# Reshaping a Minibinder Against an AMP-Binding Enzyme C-Terminal Domain

The target is a bacterial AMP-binding enzyme C-terminal domain-containing protein.

Target sequence: MIIRGGENVYCVEVENALFTHPEVTDAAVVGIPDRILGEEVGAVIQVRSQATLSEEALRHYLSERLAAFKVPCRIEMLREPLPRNANGKILKAELKLRFIAADTPSR

Starting binder, a three-helix minibinder: SLSLAERVELFVRGLMEALGFNEEERARVEKYIKRFKQLMADAEDEELREHIIAQHLQMVAEVAREHLRRLAQ

This is the structural model for those sequences.
């Protein structure tokens, strides 16, 4: 569960909305640290290899299905499998680090 | 005896059969069942399991509503 500006966001709710999209083959939702909100919503999504789905089109799709505060503000789309351990569980800590690393200013 | 996840799966499969979902609708629900089983296997507390079940049933209900709308046309 992500707490964003005092609002609860269940990762599974956002992930399931993503899974209803025909071009999405896998999805993982994580909380990303944010100075103002506490956390913001990030999604890492595997799309099928021939997909033409844009980030903007996906946000629109989600906005029709989720309350605005639940729509991921950060989306990363991959054609490669999401990282999983030997038991098939998604390594969400690694995904969270992808977003955190992207936020680090170059100095 | 069946686990809670197995009971939910059987309910959903029975619903598909009773309502006569077409091939495309069945493929969508099969994708949802696969994900549901993975989430239930990974869930570590009862509150999360209840939320997973509720979300799963809501996703299936949406397919059922679309099915019924199609038949009404």

Every structure and every binding outcome below was computed by a prediction model; none was measured.

1. The first mutant carries L48E, on the binder's third helix. In the template, Leu48 has no lasting contact with the target, so the change swaps a greasy side chain for a negatively charged one at a quiet position. The mutant is predicted to diminish binding. The model does not settle on a placement for Glu48, and since Leu48 was touching nothing, the contacts do not explain the loss.

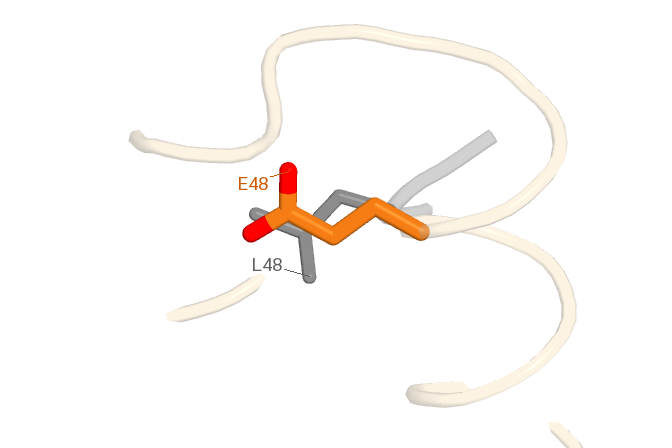
Close-up of L48E, with the old side chain in gray and the new one in orange; no target residue (these would be blue) is close enough to be drawn. Dashes in these pictures mark polar contacts in a single prediction; the description keeps to bonds found in a majority of the models.

2. The next mutant, again built on the starting design, carries I52W. Ile52 is on the third helix, one turn beyond position 48, and makes only a light contact with the target's Val12. Trp is aromatic and much larger. This change, too, is predicted to diminish binding, and the pose of Trp52 is uncertain. A likely reason is size: the space beside Val12 may not admit so large a side chain.

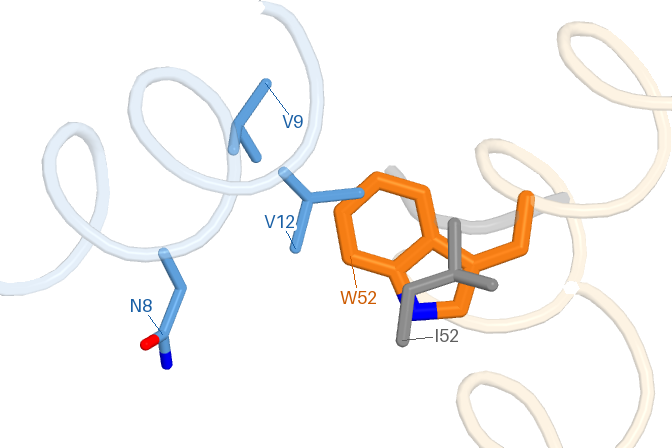
Close-up of I52W, with target residues Asn8, Val9 and Val12.

3. Two changes come together here: R35I on the second helix and M59S on the third. In the template, Arg35 forms a salt bridge with the target's Glu15, hydrogen-bonds to Asn16 and packs on Phe19, while Met59 packs on Asn16. The double mutant is predicted to diminish binding, with neither new side chain placed reliably. Ile cannot replace the charge of Arg, and Ser is much smaller than Met, so either change could contribute; the pair does not say which matters more.

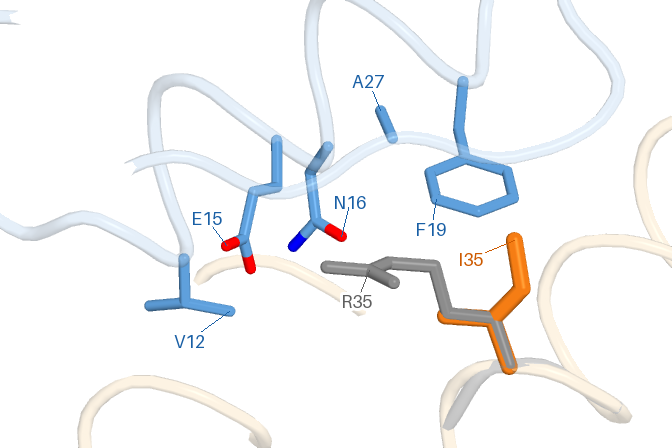
Close-up of R35I, laid onto the earlier design's pose, with target residues Val12, Glu15, Asn16, Phe19 and Ala27.

4. R35Q now tests position 35 alone, on the unchanged template. Gln is polar and can still hydrogen-bond, but it has no charge to pair with the target's Glu15. The mutant is predicted to diminish binding, and Gln35 has no dependable pose. The missing positive charge is the simplest explanation.

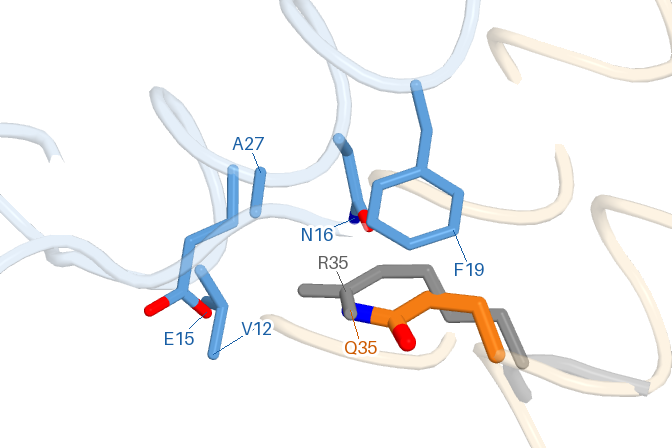
Close-up of R35Q, with target residues Val12, Glu15, Asn16, Phe19 and Ala27.

5. Q55T shortens a side chain on the third helix. Gln55 packs on the target's Glu13; Thr is smaller but still polar. The mutant is predicted to boost binding, and it becomes the new template. Thr55 packs on both Glu13 and Asn16 and hydrogen-bonds to Asn16. Elsewhere, the binder's Glu47 now packs on Tyr10 and Glu62 forms a salt bridge with Arg65, while Lys31 gives up Phe19 and His51 gives up Val12. A compact polar residue probably suits this spot.

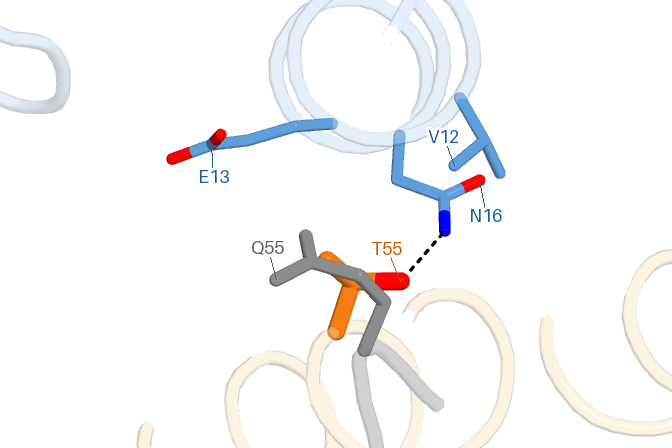
Close-up of Q55T, with target residues Val12, Glu13 and Asn16.

6. On the Thr55 template, Y32D and M59I are made together. Tyr32, on the second helix, lightly touches the target's Phe19 and Thr20; Met59, on the third, packs on Asn16 and Thr20. The double mutant is predicted to diminish binding severely, and neither new side chain has a trustworthy position. Asp lacks the aromatic ring that Tyr offers to Phe19, which may account for part of the loss, but the share due to M59I cannot be separated.

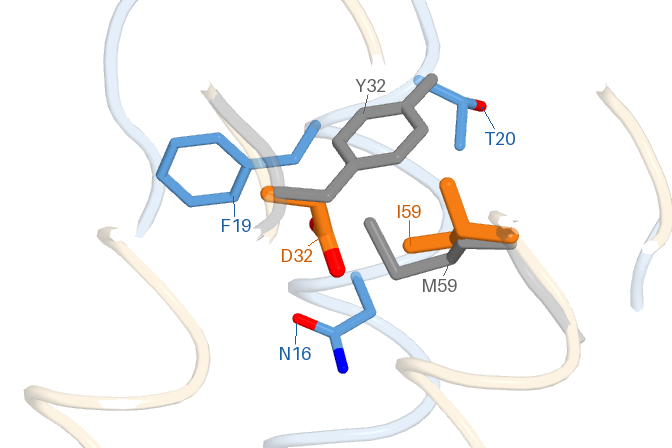
Close-up of Y32D and M59I, laid onto the earlier design's pose, with target residues Asn16, Phe19 and Thr20.

7. E46P places a proline near the start of the third helix, where Glu46 has no stable contact with the target. The mutant is predicted to leave binding essentially unchanged, so the template stays. Pro46 makes no lasting contact either. Proline often disrupts a helix, but it is usually tolerated in the first turn, which may be why the change costs so little.

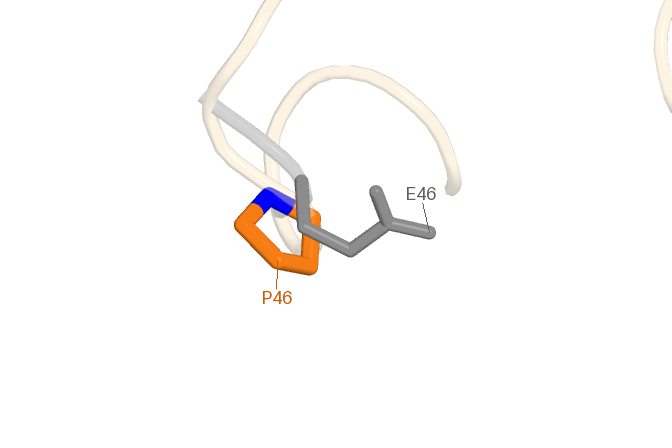
Close-up of E46P; no target residue is close enough to be drawn.

8. L48R and H51F are paired on the third helix. Both Leu48 and His51 pack on the target's Tyr10 in the template. The double mutant is predicted to bind about as well as the template, which is kept. Phe51 packs on Val12 instead of Tyr10, and Arg48 finds no steady partner. Lys31 regains Phe19 and hydrogen-bonds to the backbones of His21 and Val24, but Glu47 loses Tyr10 and Ile52 loses Val12. Gains and losses appear to offset each other.

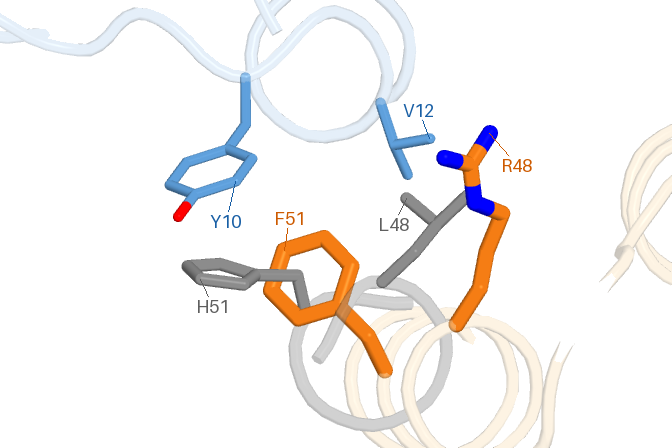
Close-up of L48R and H51F, with target residues Tyr10 and Val12.

9. L39Q puts a polar side chain on the second helix where Leu39 packs on the target's Val12. The mutant is predicted to boost binding and becomes the template. Gln39 still packs on Val12 and also hydrogen-bonds to Asn16, a bond Leu cannot make; that addition plausibly helps. Nearby, Lys31 and Tyr32 both pack on Phe19, and Arg35 forms a salt bridge with Asp26.

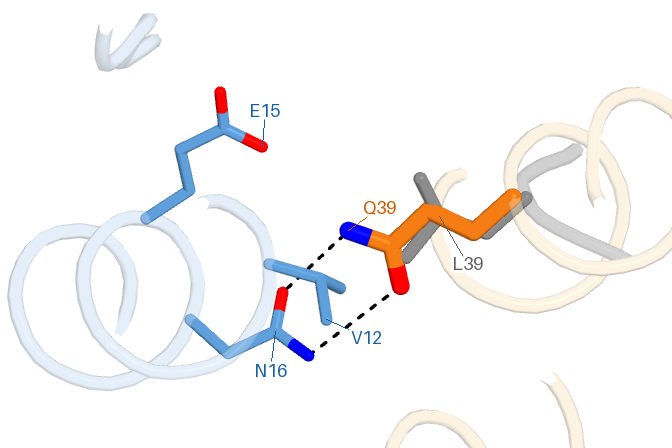
Close-up of L39Q, with target residues Val12, Glu15 and Asn16.

10. R35Q returns on the improved template. Arg35 now hydrogen-bonds to the target's Asn16 and to the backbone of Ala27, packs on Phe19 and pairs with Asp26. The mutant is predicted to diminish binding by a wide margin, and Gln35 again lacks a convincing pose. As before, an uncharged side chain cannot form the salt bridge, here with Asp26.

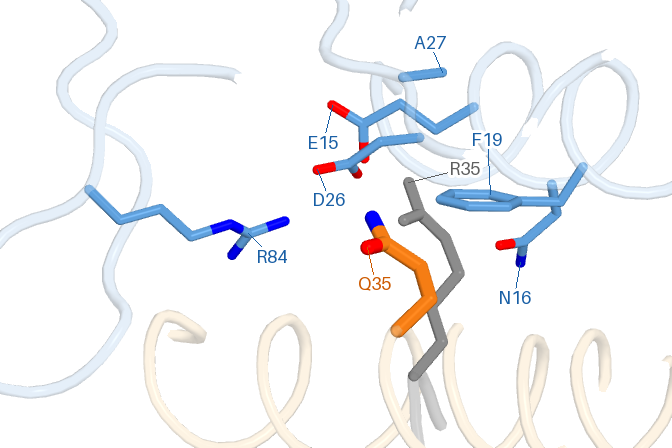
Close-up of R35Q, with target residues Glu15, Asn16, Phe19, Asp26, Ala27 and Arg84.

11. R35H tries a ring at the same position, replacing the same set of Arg35 contacts. This mutant is also predicted to diminish binding greatly. His35 keeps the hydrogen bond to Asn16 and the packing on Phe19, but not the links to Asp26 and Ala27. Lys31 gains hydrogen bonds to the backbones of Phe19 and Val24, and Leu48 reaches Val12, yet Tyr32 leaves Phe19. The likely cost is the lost salt bridge, since His is shorter than Arg and often uncharged.

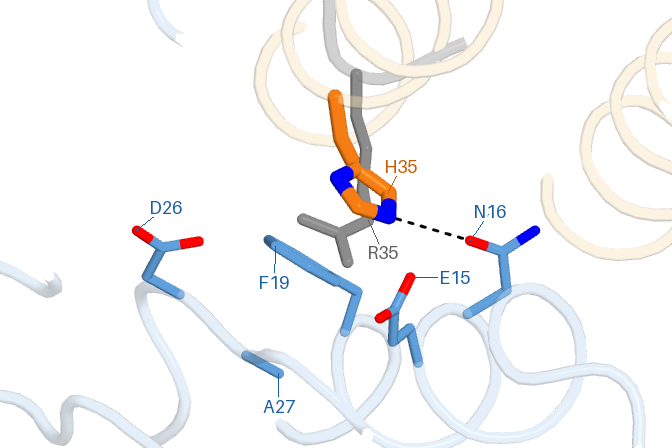
Close-up of R35H, with target residues Glu15, Asn16, Phe19, Asp26 and Ala27.

12. T55R revisits position 55, where Thr55 packs on the target's Glu13 and hydrogen-bonds to Asn16. Arg is far longer and positively charged, so it could in principle pair with Glu13. The mutant is predicted to diminish binding sharply, and Arg55 is not placed with confidence. Its bulk is the probable problem at a position where a small residue fits well.

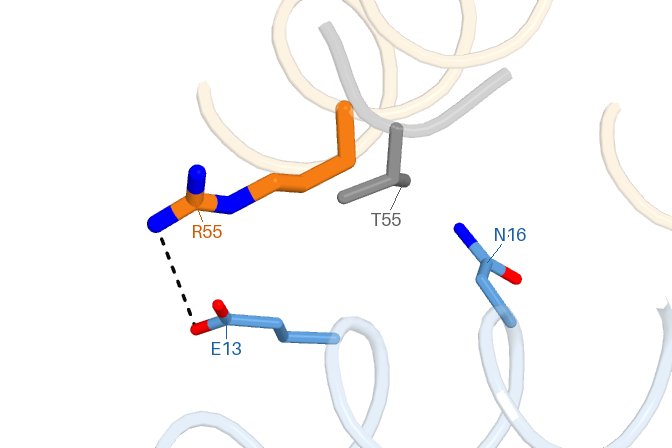
Close-up of T55R, with target residues Glu13 and Asn16.

13. Y32N tests position 32 by itself. Tyr32 packs on the target's Phe19 and Thr20; Asn is small, polar and not aromatic. The mutant is predicted to diminish binding heavily, with no reliable position for Asn32. Losing the ring that covers Phe19 is a reasonable explanation.

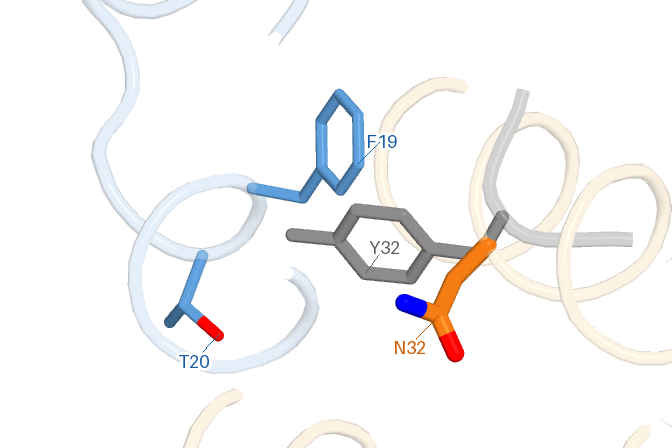
Close-up of Y32N, with target residues Phe19 and Thr20.

14. L48E comes back, this time with I52V. In the current template Leu48 packs on the target's Tyr10 and Ile52 on Val12. The double mutant is predicted to boost binding and becomes the template. Glu48 still packs on Tyr10, and the slightly smaller Val52 still packs on Val12. Gln38 now reaches Gly88 and Asp42 reaches Lys89, while the salt bridge from Glu62 to Arg65 disappears. Asp42 lying against a positively charged lysine may help, but the gain cannot be assigned to either change.

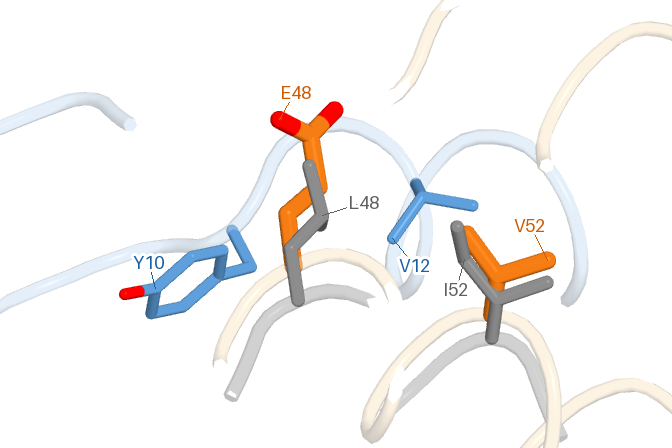
Close-up of L48E and I52V, with target residues Tyr10 and Val12.

15. R35K keeps the positive charge at position 35. Arg35 has the same contacts with the target's Asn16, Phe19, Asp26 and Ala27, and also lies near Arg84, a like charge. The mutant is predicted to diminish binding severely, and Lys35 has no settled pose. Charge alone therefore seems insufficient; Lys has fewer hydrogen-bonding groups than Arg, which may matter where several partners are served at once.

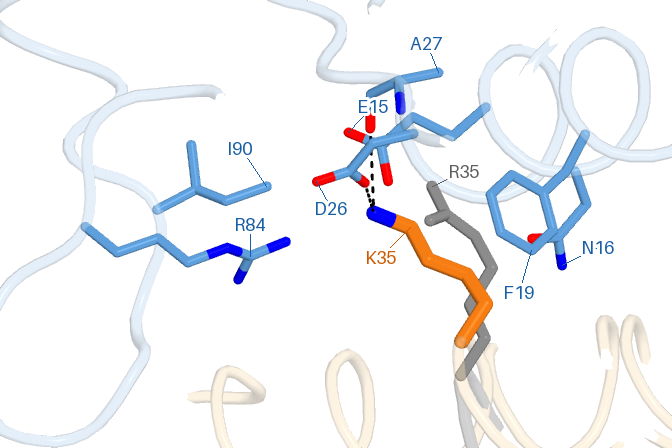
Close-up of R35K, with target residues Glu15, Asn16, Phe19, Asp26, Ala27, Arg84 and Ile90.

16. E50R and H51V are made together on the third helix. Glu50 has no steady target contact, and His51 packs on the target's Tyr10. The double mutant is predicted to boost binding and becomes the template. Arg50 still touches nothing consistently, whereas Val51 packs on both Tyr10 and Val12. The salt bridge between Glu62 and Arg65 returns, though Glu47 loses a hydrogen bond to Tyr10. A small greasy residue beside Val12 is a plausible benefit, but the effect of E50R is not isolated.

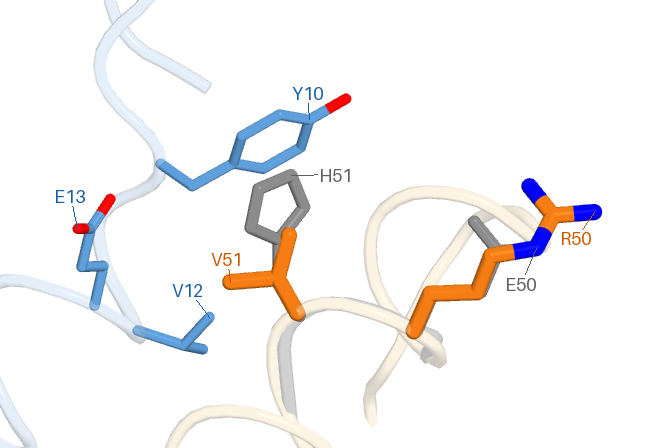
Close-up of E50R and H51V, with target residues Tyr10, Val12 and Glu13.

17. K31R exchanges one positive side chain for another on the second helix, where Lys31 packs on the target's Phe19. The mutant is predicted to make no real difference, so Lys31 stays. Arg31 keeps Phe19 and adds a hydrogen bond to the backbone of Val24, and Arg35 gains a salt bridge with Glu15. The contacts do not show why these additions bring no benefit.

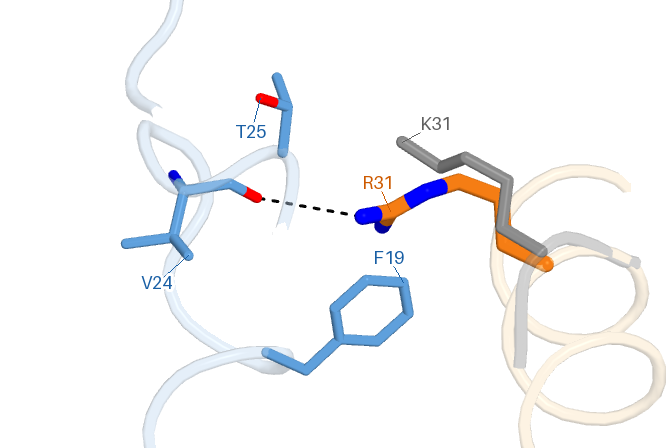
Close-up of K31R, with target residues Phe19, Val24 and Thr25.

The best design is therefore the template from paragraph 16, carrying Q55T, L39Q, L48E, I52V, E50R and H51V. It is predicted to bind far better than the starting design.

Final binder: SLSLAERVELFVRGLMEALGFNEEERARVEKYIKRFKQQMADAEDEEERRVVIATHLQMVAEVAREHLRRLAQ

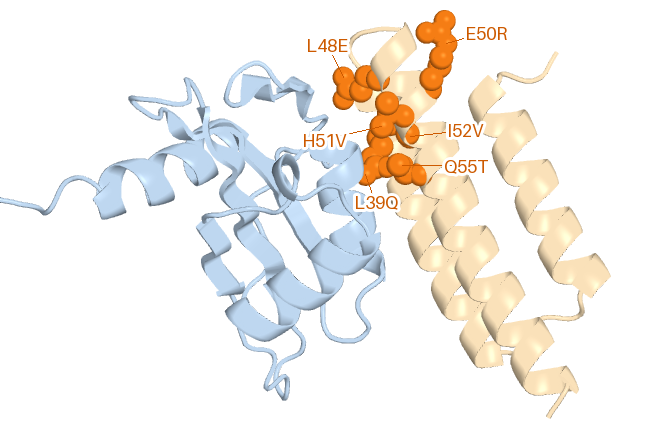
The whole final complex, with the target in pale blue, the binder in pale orange, and the side chains that differ from the start as orange spheres.

What does this target want from a binder? On the second helix, the predictions most clearly favor Arg35, which serves Asn16, Phe19, Asp26 and the backbone of Ala27. Gln, His and Lys each fail there alone, and Ile fails in a pair. Tyr32 should stay aromatic against Phe19: Asn is costly alone, and Asp is costly alongside M59I. Position 39 favors Gln, which combines packing on Val12 with a hydrogen bond to Asn16. Position 31 accepts Lys or Arg equally well.

On the third helix, position 55 favors a compact polar residue, Thr, near Glu13 and Asn16; Arg is too much there. Around Tyr10 and Val12, small greasy side chains look suitable at 51 and 52, and Trp at 52 is best avoided, although both valines arrived with partner changes. Glu48 depends on context, losing alone in the starting design but sitting well in the later one beside Val52. Met59 packs on Asn16, Phe19 and Thr20 and is sensibly kept, though it was never tested alone. At the edges, acidic Asp42 and Glu62 face Lys89 and Arg65, a sensible charge match that no change tested directly.